The target is the anti-sigma factor antagonist from a Bacteroidota bacterium.

Target sequence: MSFNPDLNMTYSQEQHGKVLVFRLEGSLMGDTTQQQFKETLLRLLDAGQKNFILDMSAVRNVNSSGLGSLITLFSRTRSAGGEFILAALPANVRNLLHITRLDTVFTIKESVAEALQSVQ

Starting minibinder: MELSLIEELKYIFDAFKNFLKDLKKESKKKPGKKKAKRYIKLMSKLIKKISKVIKKHSKGKISDEELKKRFDKYLKELVGVIKKLIKSQ

In silico complex, binder last:
């Protein structure tokens, strides 16, 4: 399947001390890459990784499947005693979290740098 | 891009249904977590209440405004259950 940033996502990861930063690009629309991303984070959590930051600055869209995955990852990470932080939210994603009231649940930071400071 | 009221509420509803589905899968993999089962039951009840309100609206029995009001009430309760689940860890 060809990459279409309105329908698909890509991601990369980088370790920053005890924190793993994921940089997301495109759209969280329930495609195969989104499922792989979710399963990767769940395996890392089961293996002892506790702190995750999602750089969402290049995210275009999030549908209900994508939002559900974010809730799952947040809940699982916090249940394990870790931190799951959404950073650099585009305006449309911020509005989505507001209308769903999940802005009162998620830990949200304006930038990756701010998020890193909050868990160090 | 703006969504109609119904599309927006369905979007929200489906997101929480997806979360509940994941929670049920996790509960089966790790059956020793009794607190997760309680929260699954609470969320299932709330999702059922939301489904009934949406159905009443689709039949013309309540207005758009009343749908939003009742949906917002149950949405606040769902978010509250998520916060309790996290705190109970």
């Amino acid at each position: 399947m060809s990459f279409n940033p309105d329908l698909n996502m890509t991601y990369s990861q980088e370790q920053h001390g005890k924190v793993l930063v994921f940089r997301l690009e495109g759209s969280l629309m329930g495609d195969t890459t989104q499922q792989q991303f979710k399963e990767t984070l769940l395996r890392l959590l089961d293996a002892g990784q506790k702190n995750f930051i999602l750089d969402m600055s290049a995210v275009r869209n999030v549908n209900s499947s994508g939002l559900g995955s974010l809730i799952t990852l947040f809940s699982r990470t916090r249940s394990a005693g870790g931190e799951f932080i959404l950073a650099a939210l585009p305006a449309n994603v911020r509005n989505l979290l507001h209308i769903t009231r999940l802005d009162t649940v998620f830990t949200i930071k304006e930038s990756v740098a701010e998020a890193l400071q909050s868990v160090q | 891009m703006e969504l109609s009221l119904i599309e927006e509420l369905k979007y929200i509803f489906d997101a929480f249904k997806n979360f509940l589905k994941d929670l049920k899968k996790e509960s089966k993999k790790k059956p020793g977590k009794k607190k997760a089962k309680r929260y699954i039951k609470l969320m299932s009840k709330l999702i059922k209440k939301i489904s009934k309100v949406i159905k009443k609206h689709s039949k013309g029995k309540i207005s758009d405004e009343e749908l939003k009001k009742r949906f917002d009430k149950y949405l606040k309760e769902l978010v509250g259950v998520i916060k309790k689940l996290i705190k109970s860890q």

Every structure and binding verdict here is a computed prediction, not a measurement.

## Mutant 1: position 82

Give me a call on Ile82Leu, in the binder's third helix: keep, cut, or indifferent?

Prediction: Indifferent; binding is flat. Ile82 only grazes target Val105. Leucine settles against Val105 and Ile71, but binder Phe16 loses target Leu102, which may offset the gain. The starting design remains the current lead.

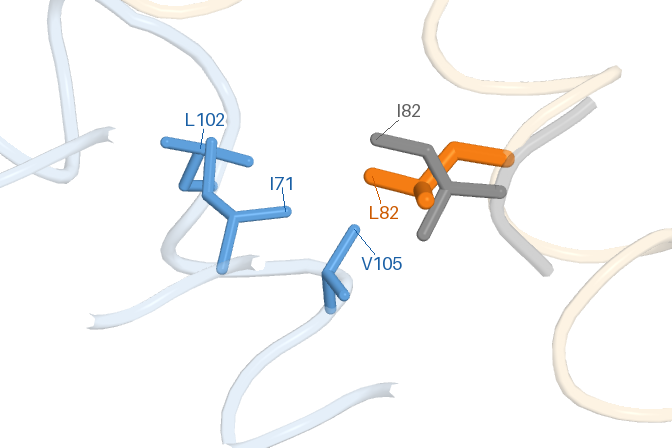
Ile82Leu near target Ile71, Leu102 and Val105, with the old side chain gray, the new one orange and target residues blue. Here and below, any dashes link polar atoms that lie close in one sampled model; some don't hold up in repeat predictions, and the text doesn't count them.

## Mutant 2: positions 19 and 30

Pick the right word for binding with Phe19Asp and Lys30Glu: stronger or weaker?

Prediction: Much weaker. Phe19, in the first helix, lies against target Ile71, Thr72 and Ser75. Lys30, in a loop, pairs with target Asp46. The mutant cannot be placed reliably. Burying a carboxylate where a ring sat is probably costly, though the charge reversal may contribute.

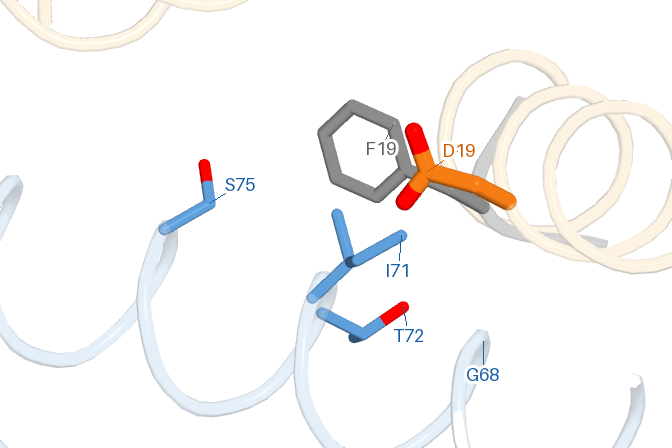
Phe19Asp with target Ile71, Thr72 and Ser75.

## Mutant 3: position 22

Would Asp22Trp, in the first helix, be a gain or a loss for binding?

Prediction: A large loss. Asp22 forms a salt bridge with target Lys38 and a hydrogen bond with Thr72. With tryptophan, no dependable complex emerges. A bulky, uncharged ring seems a poor substitute at this polar spot.

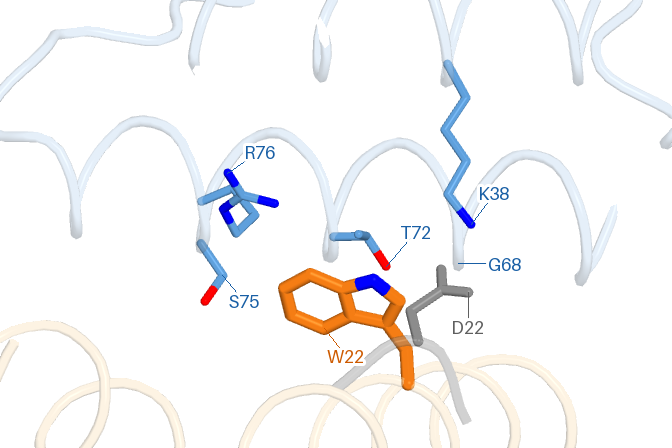
Asp22Trp with target Lys38 and Thr72.

## Mutant 4: positions 75 and 89

Your call on Leu75Met with Gln89Tyr: keep, cut, or indifferent?

Prediction: Cut; binding worsens. Leu75, in the third helix, rests against target Arg101, while the terminal Gln89 hydrogen-bonds to target Ser79. The mutant's placement is uncertain, so contacts cannot tell us which swap hurts.

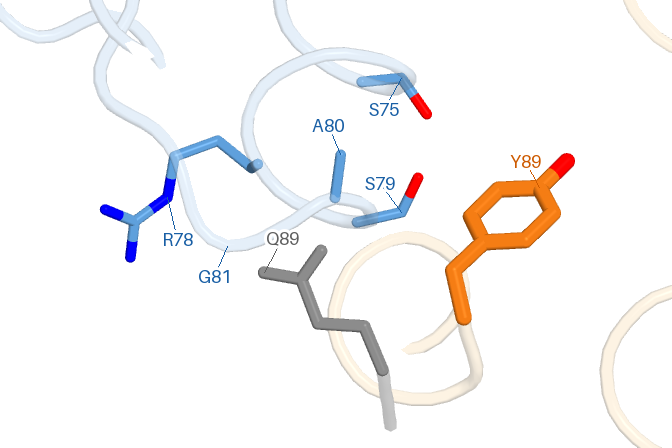
Gln89Tyr with target Ser75, Arg78 and Ser79.

## Mutant 5: positions 14 and 19

Is binding stronger or weaker with Asp14Ile and Phe19Met, both in the first helix?

Prediction: Weaker. Asp14 only brushes target Ser64, whereas Phe19 covers target Ile71, Thr72 and Ser75. The new arrangement is unresolved. Flexible methionine may replace a flat ring poorly, but we cannot separate the swaps.

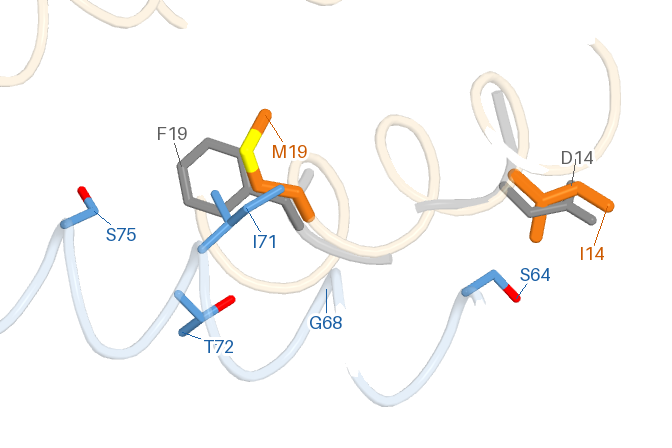
Phe19Met and Asp14Ile with target Ser64, Ile71, Thr72 and Ser75.

## Mutant 6: positions 22 and 79

Would Asp22Tyr with Val79Thr be a gain or a loss?

Prediction: A loss. Tyr22 still touches target Thr72 but gives up that hydrogen bond and the Lys38 salt bridge. Thr79, in the third helix, meets target Arg101, where valine made only light contact. Binder Asn18 and Glu26 also lose their links to target Ser64 and Arg76, so weakened polar pairing is a plausible cause.

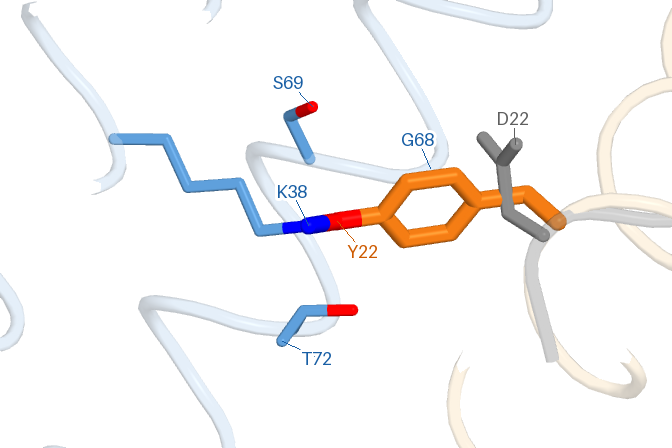
Asp22Tyr with target Lys38 and Thr72, the old binder laid onto the new pose.

## Mutant 7: positions 18 and 26

Keep, cut, or indifferent for Asn18Ser with Glu26His, both in the first helix?

Prediction: Indifferent; binding is flat. Ser18 lacks asparagine's hydrogen bond to the target Ser64 backbone and merely skims Gly68. His26 stays against target Arg76 without glutamate's salt bridge. Binder Gln89's hydrogen bond to target Ser79 goes too. These links appear dispensable, perhaps because water can satisfy the same groups. The current lead stands.

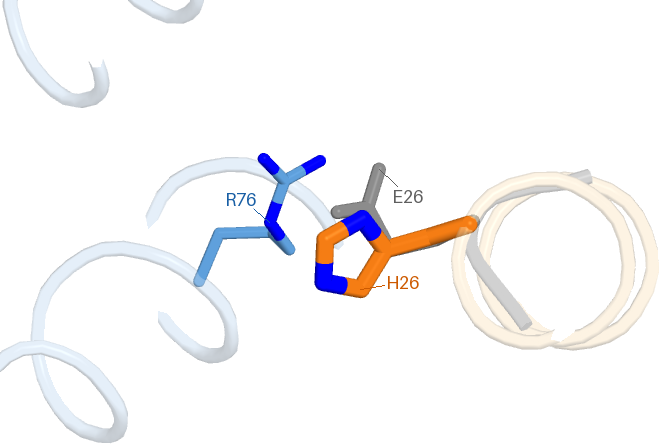
Glu26His with target Arg76.

## Mutant 8: positions 11 and 30

Which word fits binding with Tyr11Arg and Lys30Glu: stronger or weaker?

Prediction: Weaker. Tyr11, in the first helix, nestles against target Asn63, Ser64 and Leu96 and hydrogen-bonds to the backbone of Val62 and Asn63. Arginine retains only the Val62 bond and the Leu96 contact. Glu30 leaves the target, giving up the Asp46 salt bridge. Either the lost ring packing or the lost charge pair could matter.

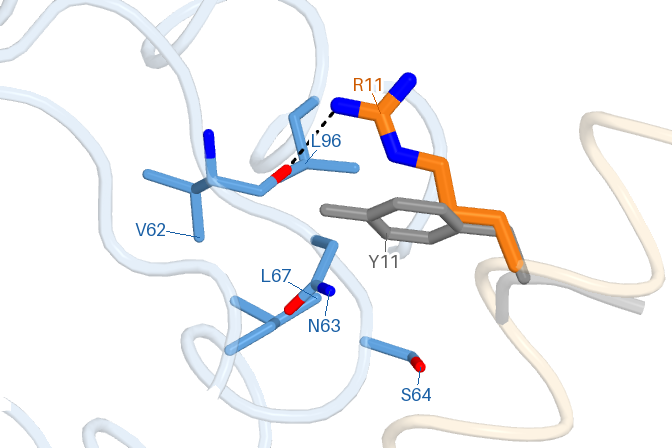
Tyr11Arg with target Val62, Asn63, Ser64 and Leu96.

## Mutant 9: position 15

Would Ala15Gly, in the first helix, be a gain or a loss?

Prediction: Neither one. Alanine's methyl sits against target Ser64 and Leu67, while glycine touches them, Gly68 and Ile71 only faintly. The methyl apparently adds little, and the current lead keeps its alanine.

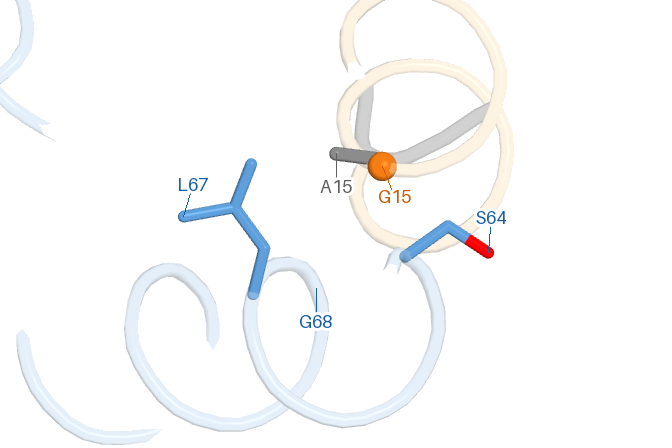
Ala15Gly with target Ser64, Leu67 and Gly68.

## Mutant 10: positions 8 and 12

Give me a call on Glu8Gln with Ile12Thr, both in the first helix: keep, cut, or indifferent?

Prediction: Keep; binding improves. Gln8 lies against target Ile99 and Thr12 against target Thr100, just as their predecessors do. Binder Tyr11 gains a hydrogen bond to the target Ser64 backbone, while binder Lys83 and Gln89 lose bonds to target Thr104 and Ser79. Removing a charge beside hydrophobic Ile99 might help, but the contacts offer no clear explanation. This becomes the current lead.

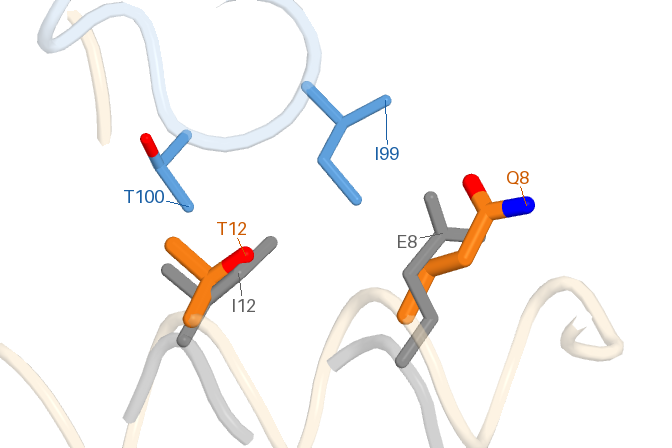
Ile12Thr and Glu8Gln with target Ile99 and Thr100.

## Mutant 11: positions 19 and 85

Stronger or weaker binding with Phe19Leu and Leu85Met?

Prediction: Weaker. Leu19 reaches target Ile71 but no longer Thr72 or Ser75. Met85, in the third helix, just grazes target Ser75, like the leucine it replaces. Binder Asn18 loses its bond to target Ser64 and binder Asp22 its packing against target Thr72, though binder Lys83 regains a bond to target Thr104. Leucine probably covers too little of the ring's patch.

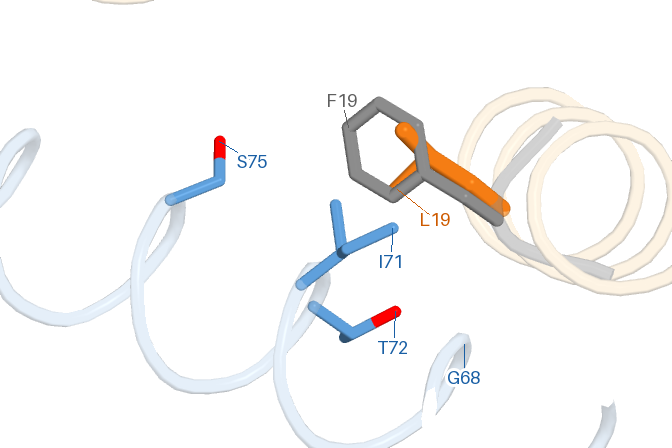
Phe19Leu with target Ile71, Thr72 and Ser75.

## Mutant 12: positions 19, 26, 83 and 86

Would Phe19Ile, Glu26Gln, Lys83Gln and Ile86Arg together be a gain or a loss?

Prediction: A large loss, with no trustworthy placement. Besides the ring at 19 and the salt bridge to target Arg76, the swaps disturb the third helix, where Lys83 contacts target Thr104 and Val105, and Ile86 contacts target Phe74, Ser75 and Arg78. Arginine beside Arg78 could be repelled, but no swap can be singled out.

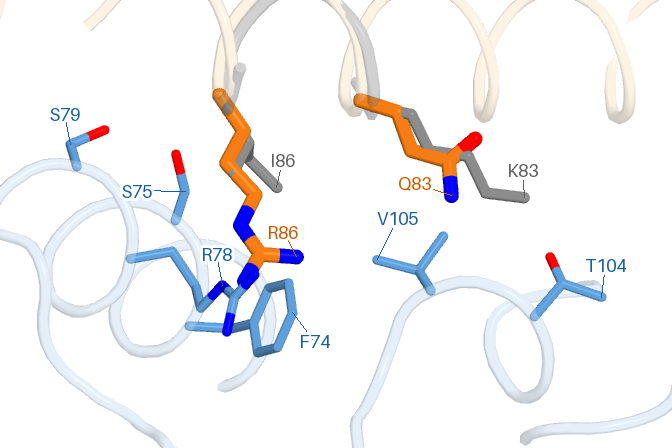
Ile86Arg and Lys83Gln with target Phe74, Arg78, Thr104 and Val105, the mutant laid onto the earlier design's pose.

## Mutant 13: position 11

Your call on Tyr11Phe: keep, cut, or indifferent?

Prediction: Keep; binding improves. Removing the hydroxyl sacrifices hydrogen bonds to the backbone of target Val62, Asn63 and Ser64. Yet the ring stays against Asn63, Ser64 and Leu96 and now also reaches Leu67 and Thr100. A snug nonpolar fit seems worth more here than those bonds. Phe11 joins the current lead.

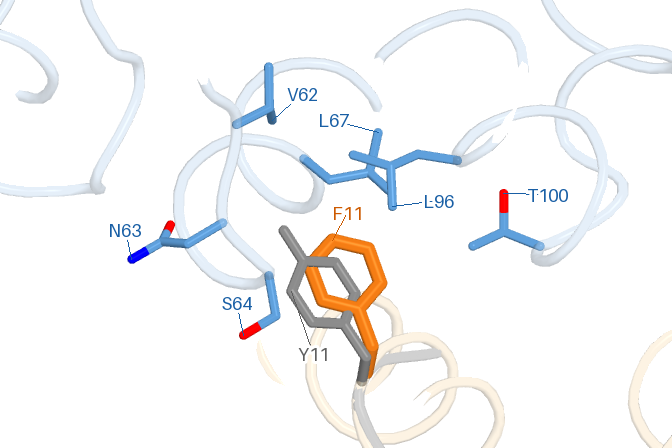
Tyr11Phe with target Asn63, Ser64, Leu67, Leu96 and Thr100.

## Mutant 14: positions 19 and 85

Pick the word for binding with Phe19Tyr and Leu85Tyr: stronger or weaker?

Prediction: Stronger. Tyr19 preserves the ring's contacts with target Ile71, Thr72 and Ser75 and adds a hydrogen bond to Ser75. Tyr85, like leucine, only skims that serine, and binder Phe11 slips off target Leu67. The new bond is a plausible reason, though the swaps are not tested apart. Both enter the current lead.

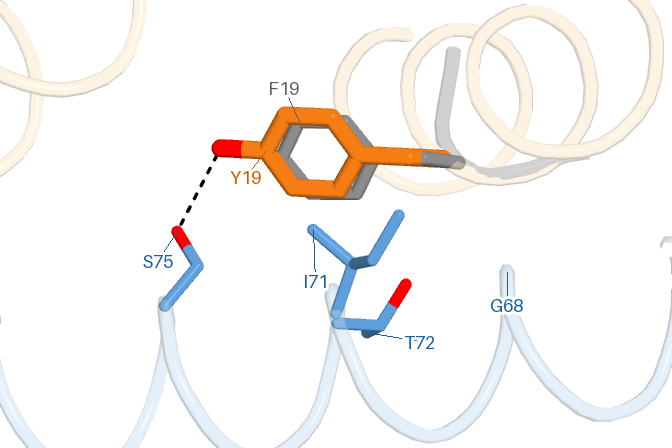
Phe19Tyr with target Ile71, Thr72 and Ser75.

## Mutant 15: positions 1, 16, 33 and 82

Would Met1Asn, Phe16Tyr, Lys33Thr and Ile82Leu be a gain or a loss?

Prediction: A gain. Loop positions 1 and 33 have no lasting target contact before or after. In the first helix, Tyr16 keeps target Leu102, trades Ile71 for Thr100 and hydrogen-bonds to the Thr100 backbone. Leu82 meets target Val105, which isoleucine misses in this design, and binder Phe11 regains target Leu67. Ile82Leu alone is neutral in the starting design, which hints at Tyr16 without proving it. All four swaps pass into the current lead.

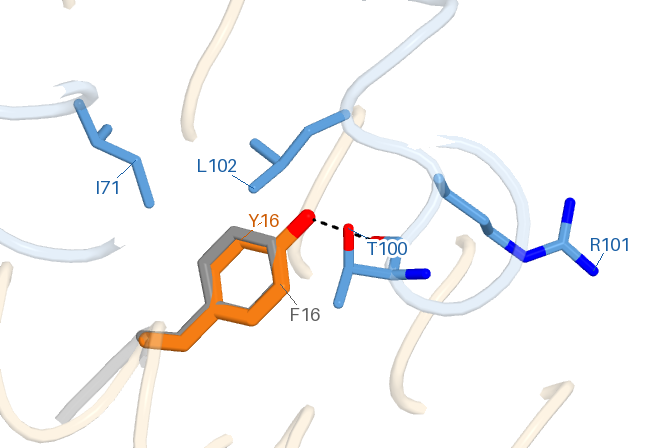
Phe16Tyr with target Ile71, Thr100 and Leu102.

## Mutant 16: positions 3 and 39

Keep, cut, or indifferent for Leu3Met with Tyr39Leu?

Prediction: Indifferent; binding is flat. Leu3, in the opening loop, brushes target Leu96, and methionine adds only a faint touch of Ile99. Position 39, in the second helix, stays off the target. Binder Gln89 regains its bond to target Ser79 as binder Lys83 lets go of target Thr104, perhaps an even trade. The current lead is unchanged.

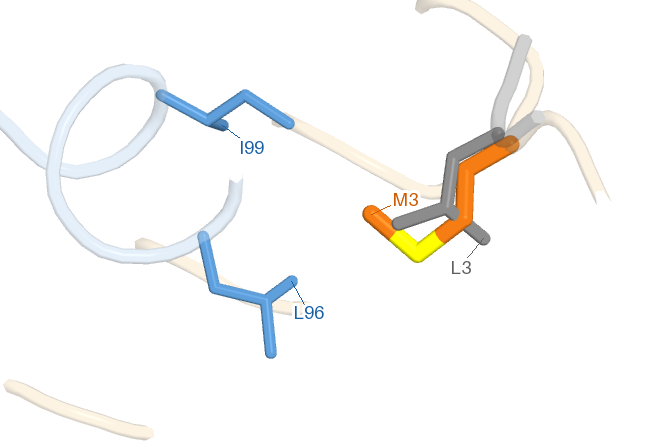
Leu3Met with target Leu96 and Ile99.

## Mutant 17: position 11

Is binding stronger or weaker with Phe11Trp?

Prediction: Weaker. Tryptophan touches the same target residues as phenylalanine: Asn63, Ser64, Leu67, Leu96 and Thr100. Further along the helix, binder Asp22 stops packing against target Thr72. The larger ring may nudge the helix out of position, though the contacts say little.

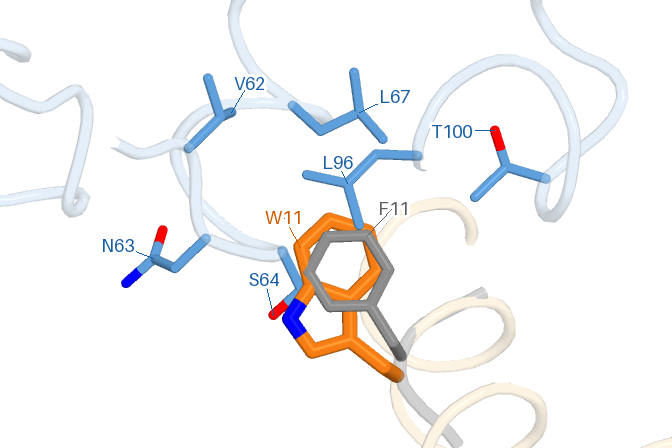
Phe11Trp with target Asn63, Ser64, Leu67, Leu96 and Thr100.

## Mutant 18: positions 22 and 75

Would Asp22Glu with Leu75Gly be a gain or a loss?

Prediction: A loss. Glu22 keeps the salt bridge to target Lys38 and the hydrogen bond to Thr72, but not the packing against Thr72. Gly75 scarcely reaches target Arg101, which leucine rests against. Binder Tyr16 loses target Leu102, and binder Lys83 its bond to the target Thr104 backbone. Glutamate may be too long, or glycine may loosen the third helix.

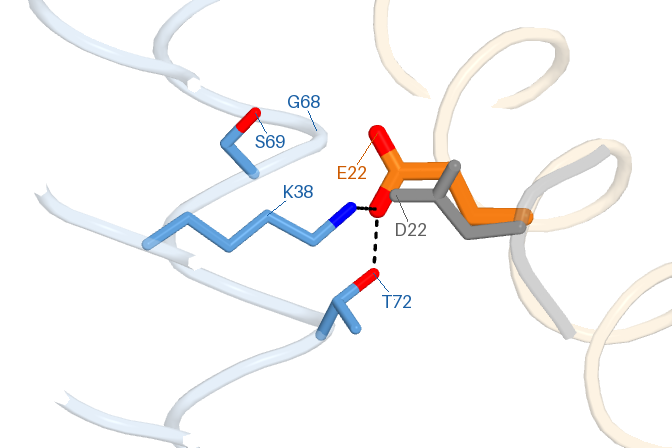
Asp22Glu with target Lys38 and Thr72.

## The final design

Mutant 15 is the best overall, with a confidently modelled interface and predicted binding far stronger than the start. It carries Met1Asn, Glu8Gln, Tyr11Phe, Ile12Thr, Phe16Tyr, Phe19Tyr, Lys33Thr, Ile82Leu and Leu85Tyr.

Final sequence: NELSLIEQLKFTFDAYKNYLKDLKKESKKKPGTKKAKRYIKLMSKLIKKISKVIKKHSKGKISDEELKKRFDKYLKELVGVLKKYIKSQ

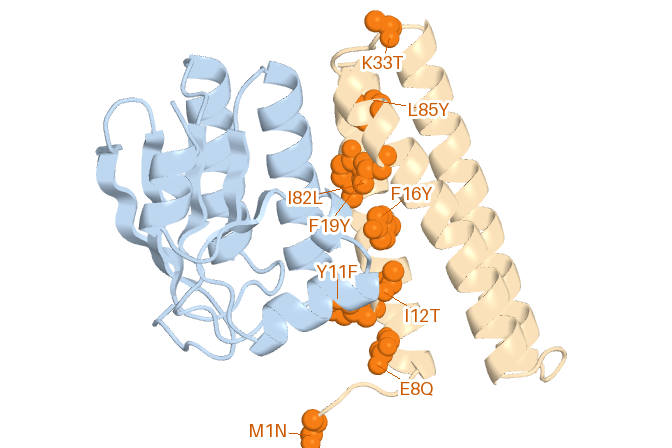
The whole final complex, with the target pale blue, the binder pale orange and side chains that differ from the start as orange spheres.

## What does this target want?

The predictions favor a row of aromatic rings on the binder's first helix. Position 11, against target Leu67, Leu96 and Thr100, prefers phenylalanine to tyrosine or tryptophan. Tyrosines at 16 and 19 appear in improved mutants, with hydrogen bonds to the target's Thr100 backbone and Ser75. Neutral, polar Gln8 and Thr12 are favored as a pair, and position 22 does best as aspartate, facing target Lys38 and Thr72.

On the third helix, the favored design keeps hydrophobic Leu75, Leu82 and Ile86 against target Arg101, Val105 and Phe74, with Lys83 beside target Thr104, although their separate contributions are uncertain. Binder positions 15, 18 and 26 tolerate the swaps tried.

The predictions argue against bulky rings at 22 and against giving up the ring at 11 or 19, although those rings are only ever removed alongside other swaps. They favor judging each hydroxyl by its site, since the best design drops one at 11 and adds them at 16 and 19.